Tuning a minibinder against a bacterial monooxygenase

A tyrosine lies among the hydrophobic and charged side chains of a mostly helical patch on the target, an antibiotic biosynthesis monooxygenase from Sphingobacteriaceae. An 88-residue minibinder meets this patch with its second and third helices. All structures and binding effects described here come from computation, and none from experiment.

Target sequence: MITRVVKMTFRPEKAEEFLHIFYETQRVIIHQFEGCEKLDLLCDSKNPDQYFTLSYWRSEEDLENYRSSEYFKKTWPTVRALFSERAQAWTLLPQ

Starting binder, the first working design: SEELRKLLKELKELLKELRELYKEVYGGYSDEKKKKFMKVFVKFAIIAFRIVVGGGAKDPEYRRVFAEGISLVQKVRQLAREDAAANQ

This is the structural model for those sequences.
């Protein structure tokens, strides 16, 4: 089991647009990509333009299958266009 | 809009295909049938994404069609789990 964290900083007027996109993409990811056990969206309580996705994957291979998928390739550029700065990501192992 | 109507029509056509593929899975599960279903679901999901980006996220017809597509994926996954359990 691995944890993927993605930090995204949105332009102020684009955060609500992302919430609509996330609702749809969350359901697709969880149901289409079986290696994804859970996918959550969190907002920094003190920085309302900063969001974190927390996703839990059975393996790094399962995560890479999503990240290399046609779905990811067709959707991520649109999401990236909503950012005010480059996203950061971490793939974390349990200790 | 004209673009939204085209995308909705395409989404409905893909849902019809998903319904037929679900019937094949239900009639006798195999990993090959699941793969065929999931290929069409990826197309469905990409069209759904374009509808959301195009401002159609709250359209009642879109929401109904998308919800049914997700329900069918859940059912296919449940049949896959039952098949795996039966082969233990």
């Amino acid at each position: 089991m691995i944890t993927r964290v993605v930090k995204m900083t949105f332009r102020p007027e684009k955060a609500e647009e992302f919430l609509h996109i996330f609702y749809e993409t969350q359901r697709v990811i969880i149901h289409q990509f079986e290696g994804c056990e859970k996918l959550d969206l969190l907002c920094d309580s003190k920085n309302p333009d900063q969001y974190f996705t927390l996703s839990y994957w059975r393996s790094e291979e399962d995560l890479e299958n999503y990240r290399s998928s046609e779905y990811f390739k067709k959707t991520w550029p649109t999401v990236r266009a909503l950012f005010s700065e480059r996203a950061q990501a971490w793939t974390l192992l349990p200790q | 809009s004209e673009e939204l109507r085209k995308l909705l029509k395409e989404l409905k056509e893909l849902l019809k295909e998903l319904r037929e593929l679900y019937k094949e899975v239900y009639g006798g599960y195999s990993d090959e049938k699941k793969k065929k279903f999931m290929k069409v679901f990826v197309k469905f999901a990409i069209i759904a994404f374009r509808i959301v980006v195009g401002g159609g996220a709250k359209d009642p017809e879109y929401r109904r069609v998308f919800a049914e597509g997700i329900s069918l994926v859940q059912k296919v996954r449940q049949l896959a789990r039952e098949d795996a359990a039966a082969n233990q």

1. What does K34F/A45Y do in the binder's second helix, where Lys34 forms a salt bridge with target Glu34 and Ala45 rests against target Val28 and Tyr71? The candidate is predicted to bind far worse. It has no reliable modelled placement, so neither mutation can be singled out.

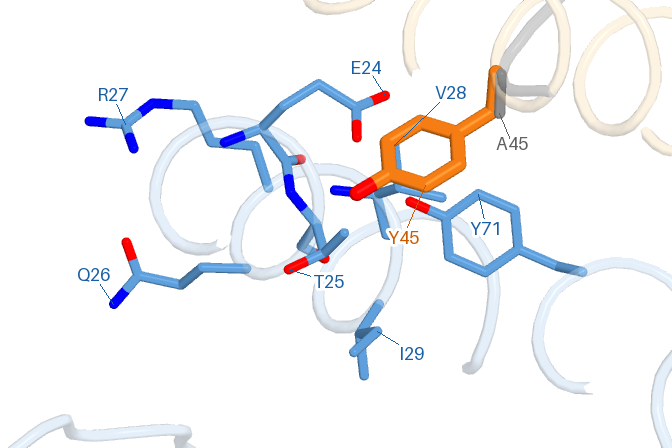
A45Y overlaid on the earlier pose near target Val28, Ile29 and Tyr71, with the old side chain gray, the new one orange and target residues blue. Here and below, any dashes link polar atoms that lie close in one sampled model; the text counts only contacts that most of the models share.

2. How does A45F fare alone, replacing the alanine beside target Val28 and Tyr71? It is predicted to be very damaging, again with no dependable pose. The likely explanation is that the helix lies too close to the target here to admit an aromatic ring.

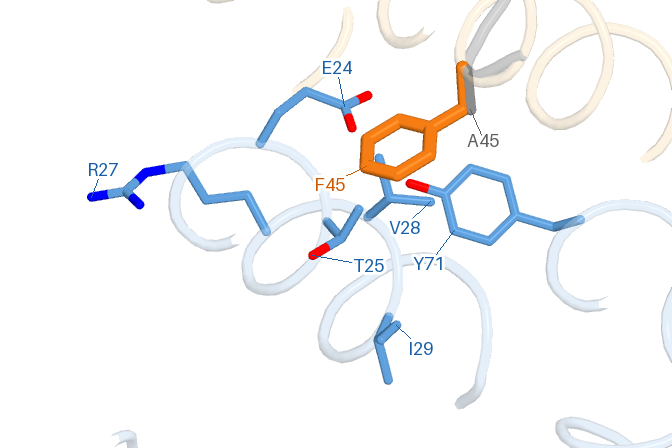
A45F overlaid on the earlier pose near target Val28, Ile29 and Tyr71.

3. Binder Ile46 touches target Glu70, Tyr71 and Lys74, while binder Ile70, in the third helix, touches target Arg27 and His31. What comes of I46L/I70M? This candidate is expected to be a weaker binder. Both new residues keep the same partners, so the contacts do not explain the loss.

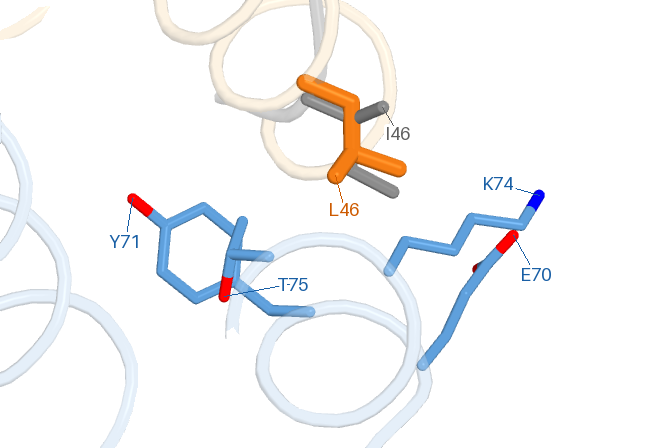
I46L beside target Glu70, Tyr71, Lys74 and Thr75.

4. In the binder's third helix, Val73 touches target His31, and Arg77 lies against target His31 and Glu34 while hydrogen bonding to the backbone of target Ile30. What follows from V73A/R77K? The pair is predicted to be harmful. Lys77 keeps only the hydrogen bond and Ala73 has no lasting contact, which suggests that the smaller side chains give up useful packing.

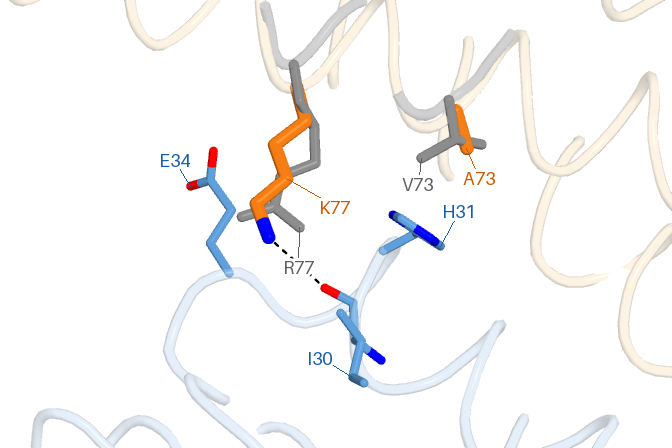
V73A/R77K beside target Ile30, His31 and Glu34.

5. What about Q74M, at another third-helix position that touches target His31? The candidate scores far below the working design. Methionine still meets the histidine, leaving the drop without a clear structural cause.

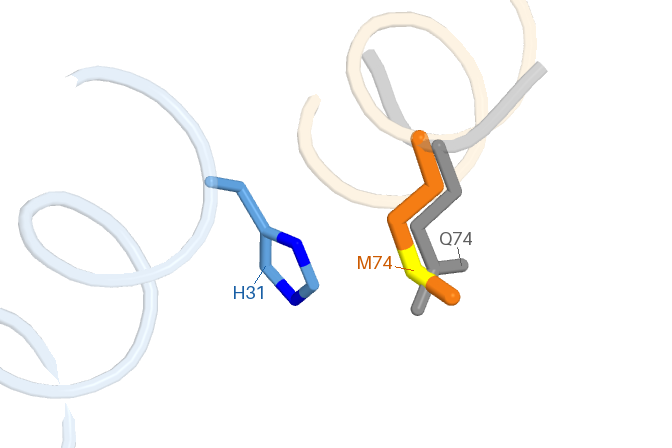
Q74M beside target His31.

6. Binder Tyr26, in the first helix, has no regular target partner, while Val52, in the second, touches target His20, Ile21 and Glu24. How does Y26K/V52Y turn out? It is predicted to bind better and becomes the working design. Tyr52 keeps those neighbors and adds a hydrogen bond to the His20 backbone, Lys26 makes no lasting contact, and binder Ile70 leaves target His31. The new bond is a tempting explanation, but either mutation could be responsible.

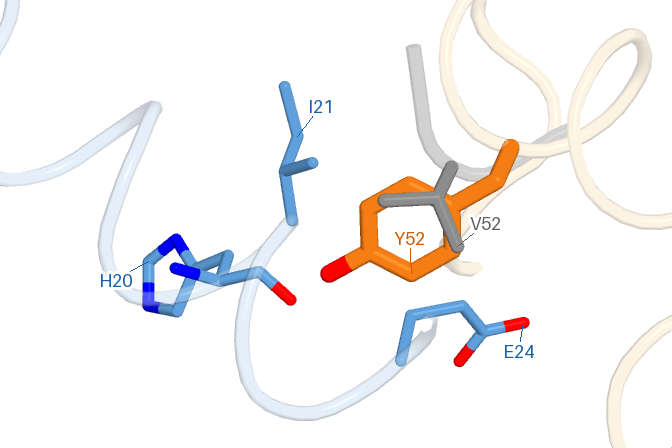
V52Y beside target His20, Ile21 and Glu24.

7. Next along the helix, binder Val53 leans on target Ile21. What is the effect of V53M? The mutation is predicted to be very harmful. Methionine reaches target Thr78 as well as Ile21, but a long, flexible chain may fit this spot less neatly than compact valine.

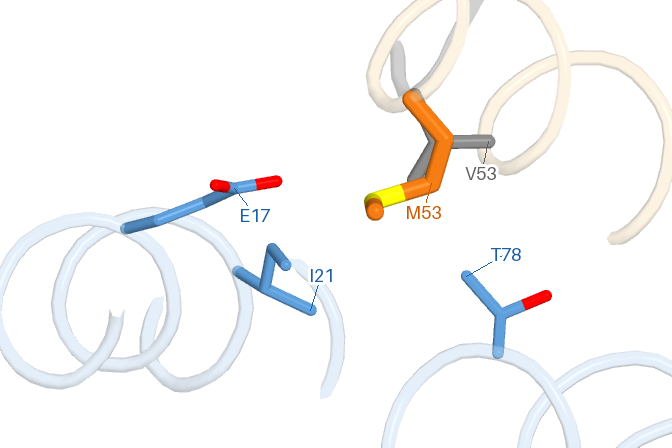
V53M beside target Glu17, Ile21 and Thr78.

8. What happens with I46V/Y52W, which changes the isoleucine against target Glu70, Tyr71 and Lys74 and the tyrosine against target His20, Ile21 and Glu24? The result is expected to be a much weaker binder, and its position on the target is uncertain. Valine may fill too little space or tryptophan demand too much, but the effects cannot be separated.

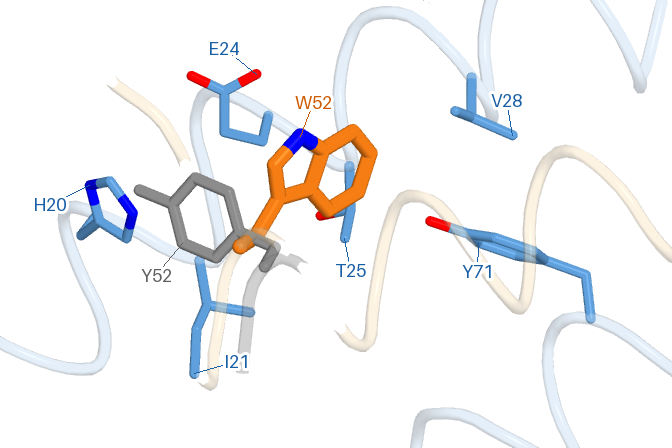
Y52W with target His20, Ile21, Glu24 and Thr25.

9. Binder Met38, in the second helix, hydrogen bonds through its backbone to target Gln32, and binder Ala57, in a loop, now has no consistent partner. Where does M38K/A57S lead? The pair is predicted to be advantageous, and both mutations are carried forward. Lys38 lies against target Phe33, while Ser57 finds no steady contact. Binder Val42 parts from target Gln32, and binder Arg77 from target Glu34. Lysine's hydrocarbon stem may suit the aromatic ring, though serine could also contribute by influencing the loop.

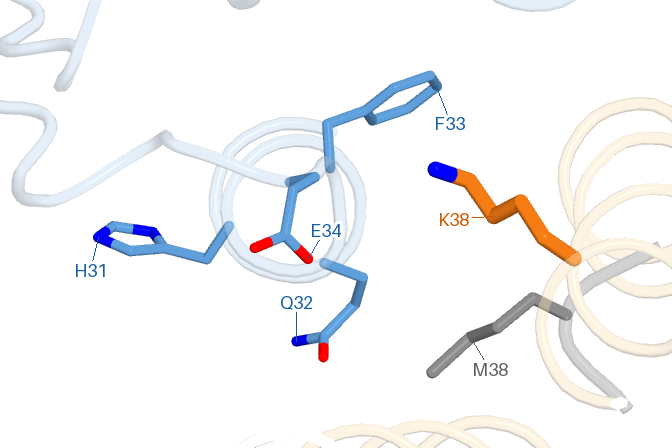
M38K beside target His31, Gln32, Phe33 and Glu34.

10. How does K34Y compare, replacing the lysine that pairs with target Glu34? It is predicted to bind worse. Tyrosine touches the glutamate and hydrogen bonds to it, and binder Arg77 gains contact with target His31, but these probably fail to make up for the lost charge pair.

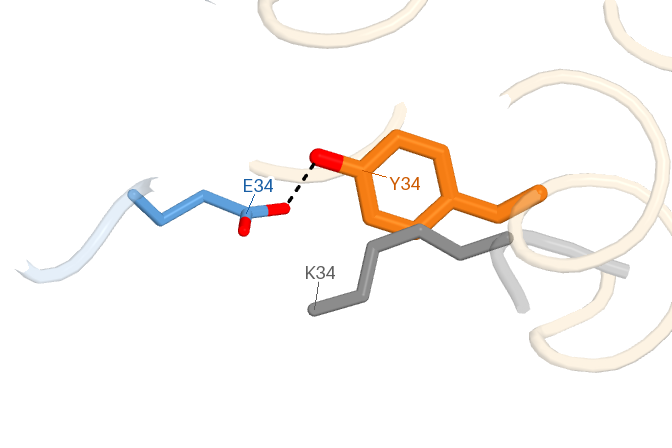
K34Y beside target Glu34.

11. Binder Tyr52 now touches target His20, Ile21, Glu24 and Thr25 and still bonds to the His20 backbone. What does the reversal Y52V bring? It scores above the working design and takes its place. Valine sits against target Ile21, Glu24 and Thr25, while binder Phe49 gains target Gln26 and Val79 and binder Val42 gains target Glu70. The smaller residue seems to let the helix settle more favorably. This hints that Y26K supplied the gain in candidate 6, although the binder has changed in between.

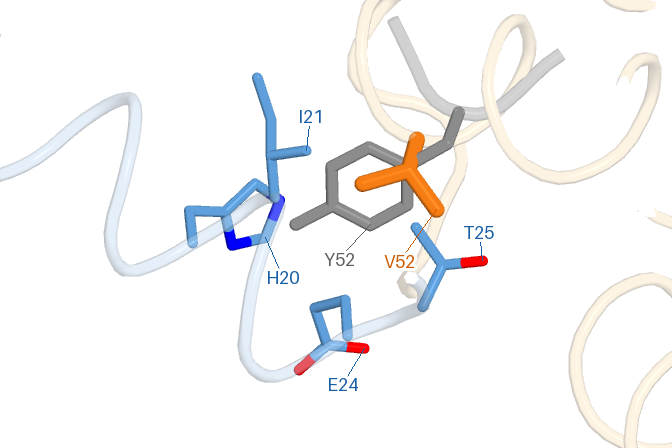
Y52V beside target His20, Ile21, Glu24 and Thr25.

12. What does F49L do to the second helix, where Phe49 meets target Ile21, Gln26, Thr75, Thr78 and Val79? It is predicted to be highly damaging. Leucine touches only target Lys74 and Thr75. Binder Val52 also loses target Ile21, and binder Phe66 loses target Thr25 and Val28, so the broad ring appears to anchor the surrounding interface.

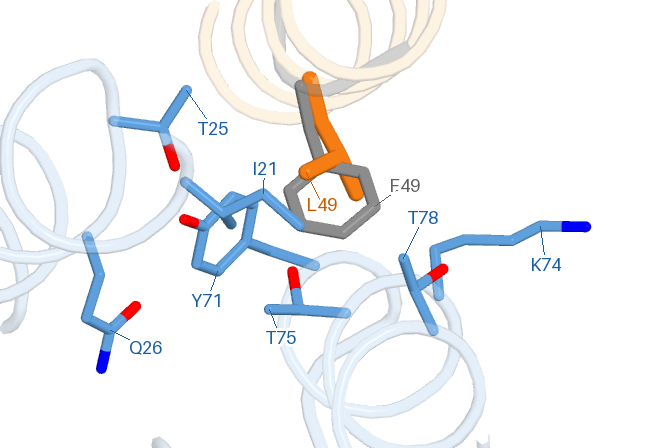
F49L among target Ile21, Gln26, Lys74, Thr75 and Thr78.

13. Binder Arg63, in the third helix, forms a salt bridge with target Glu24. What is the result of R63K? The mutation is predicted to be tolerated, with about the same binding, and the working design stays as it is. Lysine makes no lasting target contact, suggesting that this bridge contributes little.

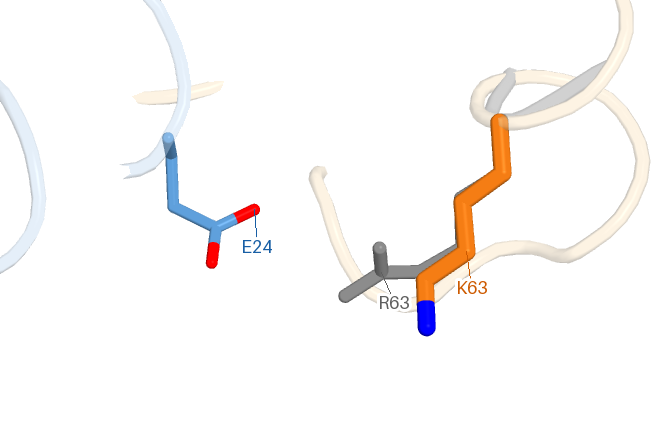
R63K with target Glu24.

14. Binder Val73 and Arg77 now both touch target Gln32, and the arginine hydrogen bonds to it and to the backbone of target His31. How does V73L/R77S perform? It is predicted to bind worse. Leu73 meets both target residues, but Ser77 only grazes His31. Binder Lys38 shifts from target Phe33 to Gln32, and binder Phe41 loses target Ile29 and Gln32. Losing arginine's reach is a plausible cause, though leucine may share the responsibility.

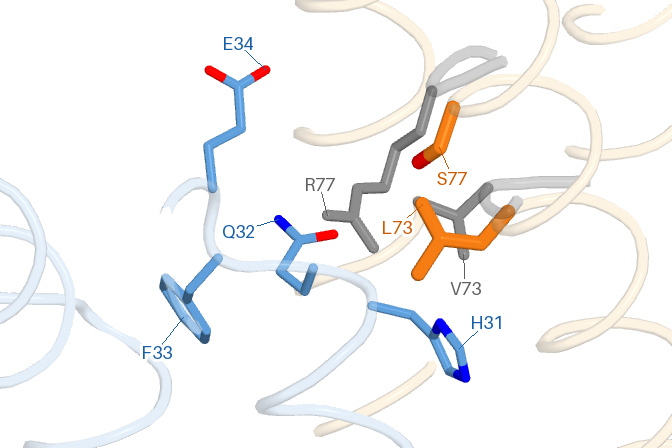
V73L/R77S beside target His31, Gln32, Phe33 and Glu34.

15. In the binder's second helix, Ala48 just brushes target Thr25, and Val52 rests on target Ile21, Glu24 and Thr25. What does A48E/V52L produce? The candidate scores far below the working design. Glu48 brings a negative charge near target Glu24, and Leu52 touches target His20 and Glu24 but misses Ile21. Binder Lys38 again moves to target Gln32, while binder Phe41 and Val42 lose target Ile29 and Glu70, respectively. Repulsion, extra bulk or both may displace the helix.

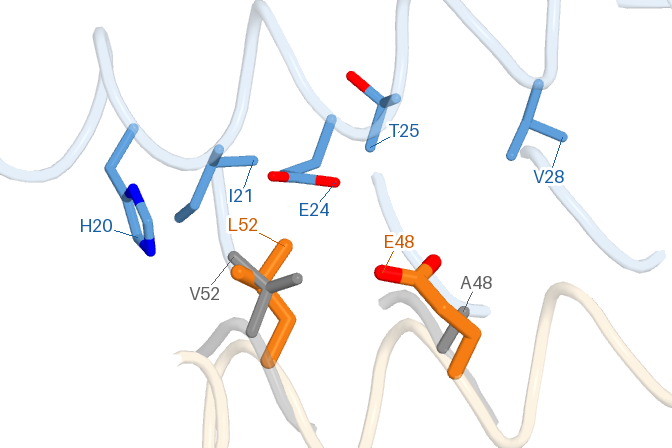
A48E/V52L beside target His20, Ile21, Glu24 and Thr25.

16. What happens when K34E replaces the lysine bridged to target Glu34? A far weaker binder is expected. The new glutamate holds no steady contact, and the second helix rearranges toward target Val28 and Gln32, giving up contacts with target Ile29, Phe33 and Glu70. The likely cause is that an attraction has become a repulsion.

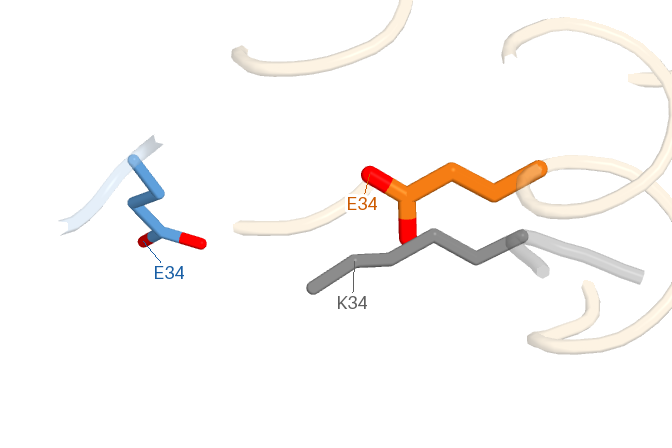
K34E with target Glu34.

The best design overall is candidate 11, which carries Y26K/M38K/A57S. It is predicted to bind far better than the start, with a confidently modelled interface in which binder Ser57 now hydrogen bonds to target His20.

Final sequence: SEELRKLLKELKELLKELRELYKEVKGGYSDEKKKKFKKVFVKFAIIAFRIVVGGGSKDPEYRRVFAEGISLVQKVRQLAREDAAANQ

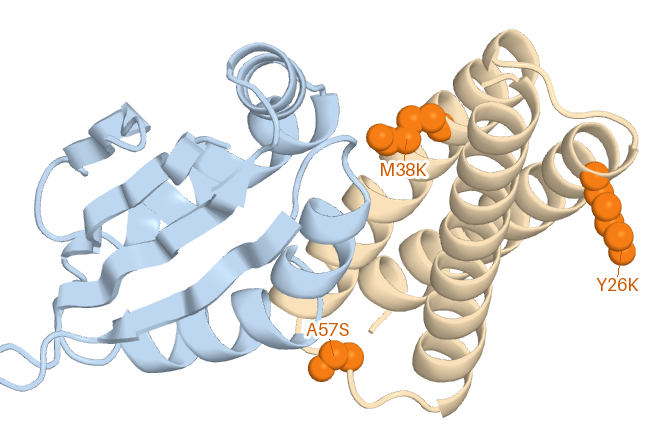
The whole final complex, with the target pale blue, the binder pale orange and the side chains that differ from the start as orange spheres.

Against this target, the predictions favor a closely fitted second helix. On the binder, that means aromatic Phe49 against target Ile21, Thr78 and Val79, tiny Ala45 against target Tyr71, compact valines at 52 and 53, and positive Lys34 opposite target Glu34. They also favor keeping binder Gln74 and, on the evidence of paired mutations only, Ile46, Val73 and the long, hydrogen-bonding Arg77. Binder Lys26, Lys38 and Ser57 accompany the gains, though none is tested alone, while the salt bridge from Arg63 appears dispensable. The predictions argue against putting a ring at binder position 45, shrinking 49, lengthening 53 or removing the positive charge at 34, and more tentatively against placing an acid near target Glu24.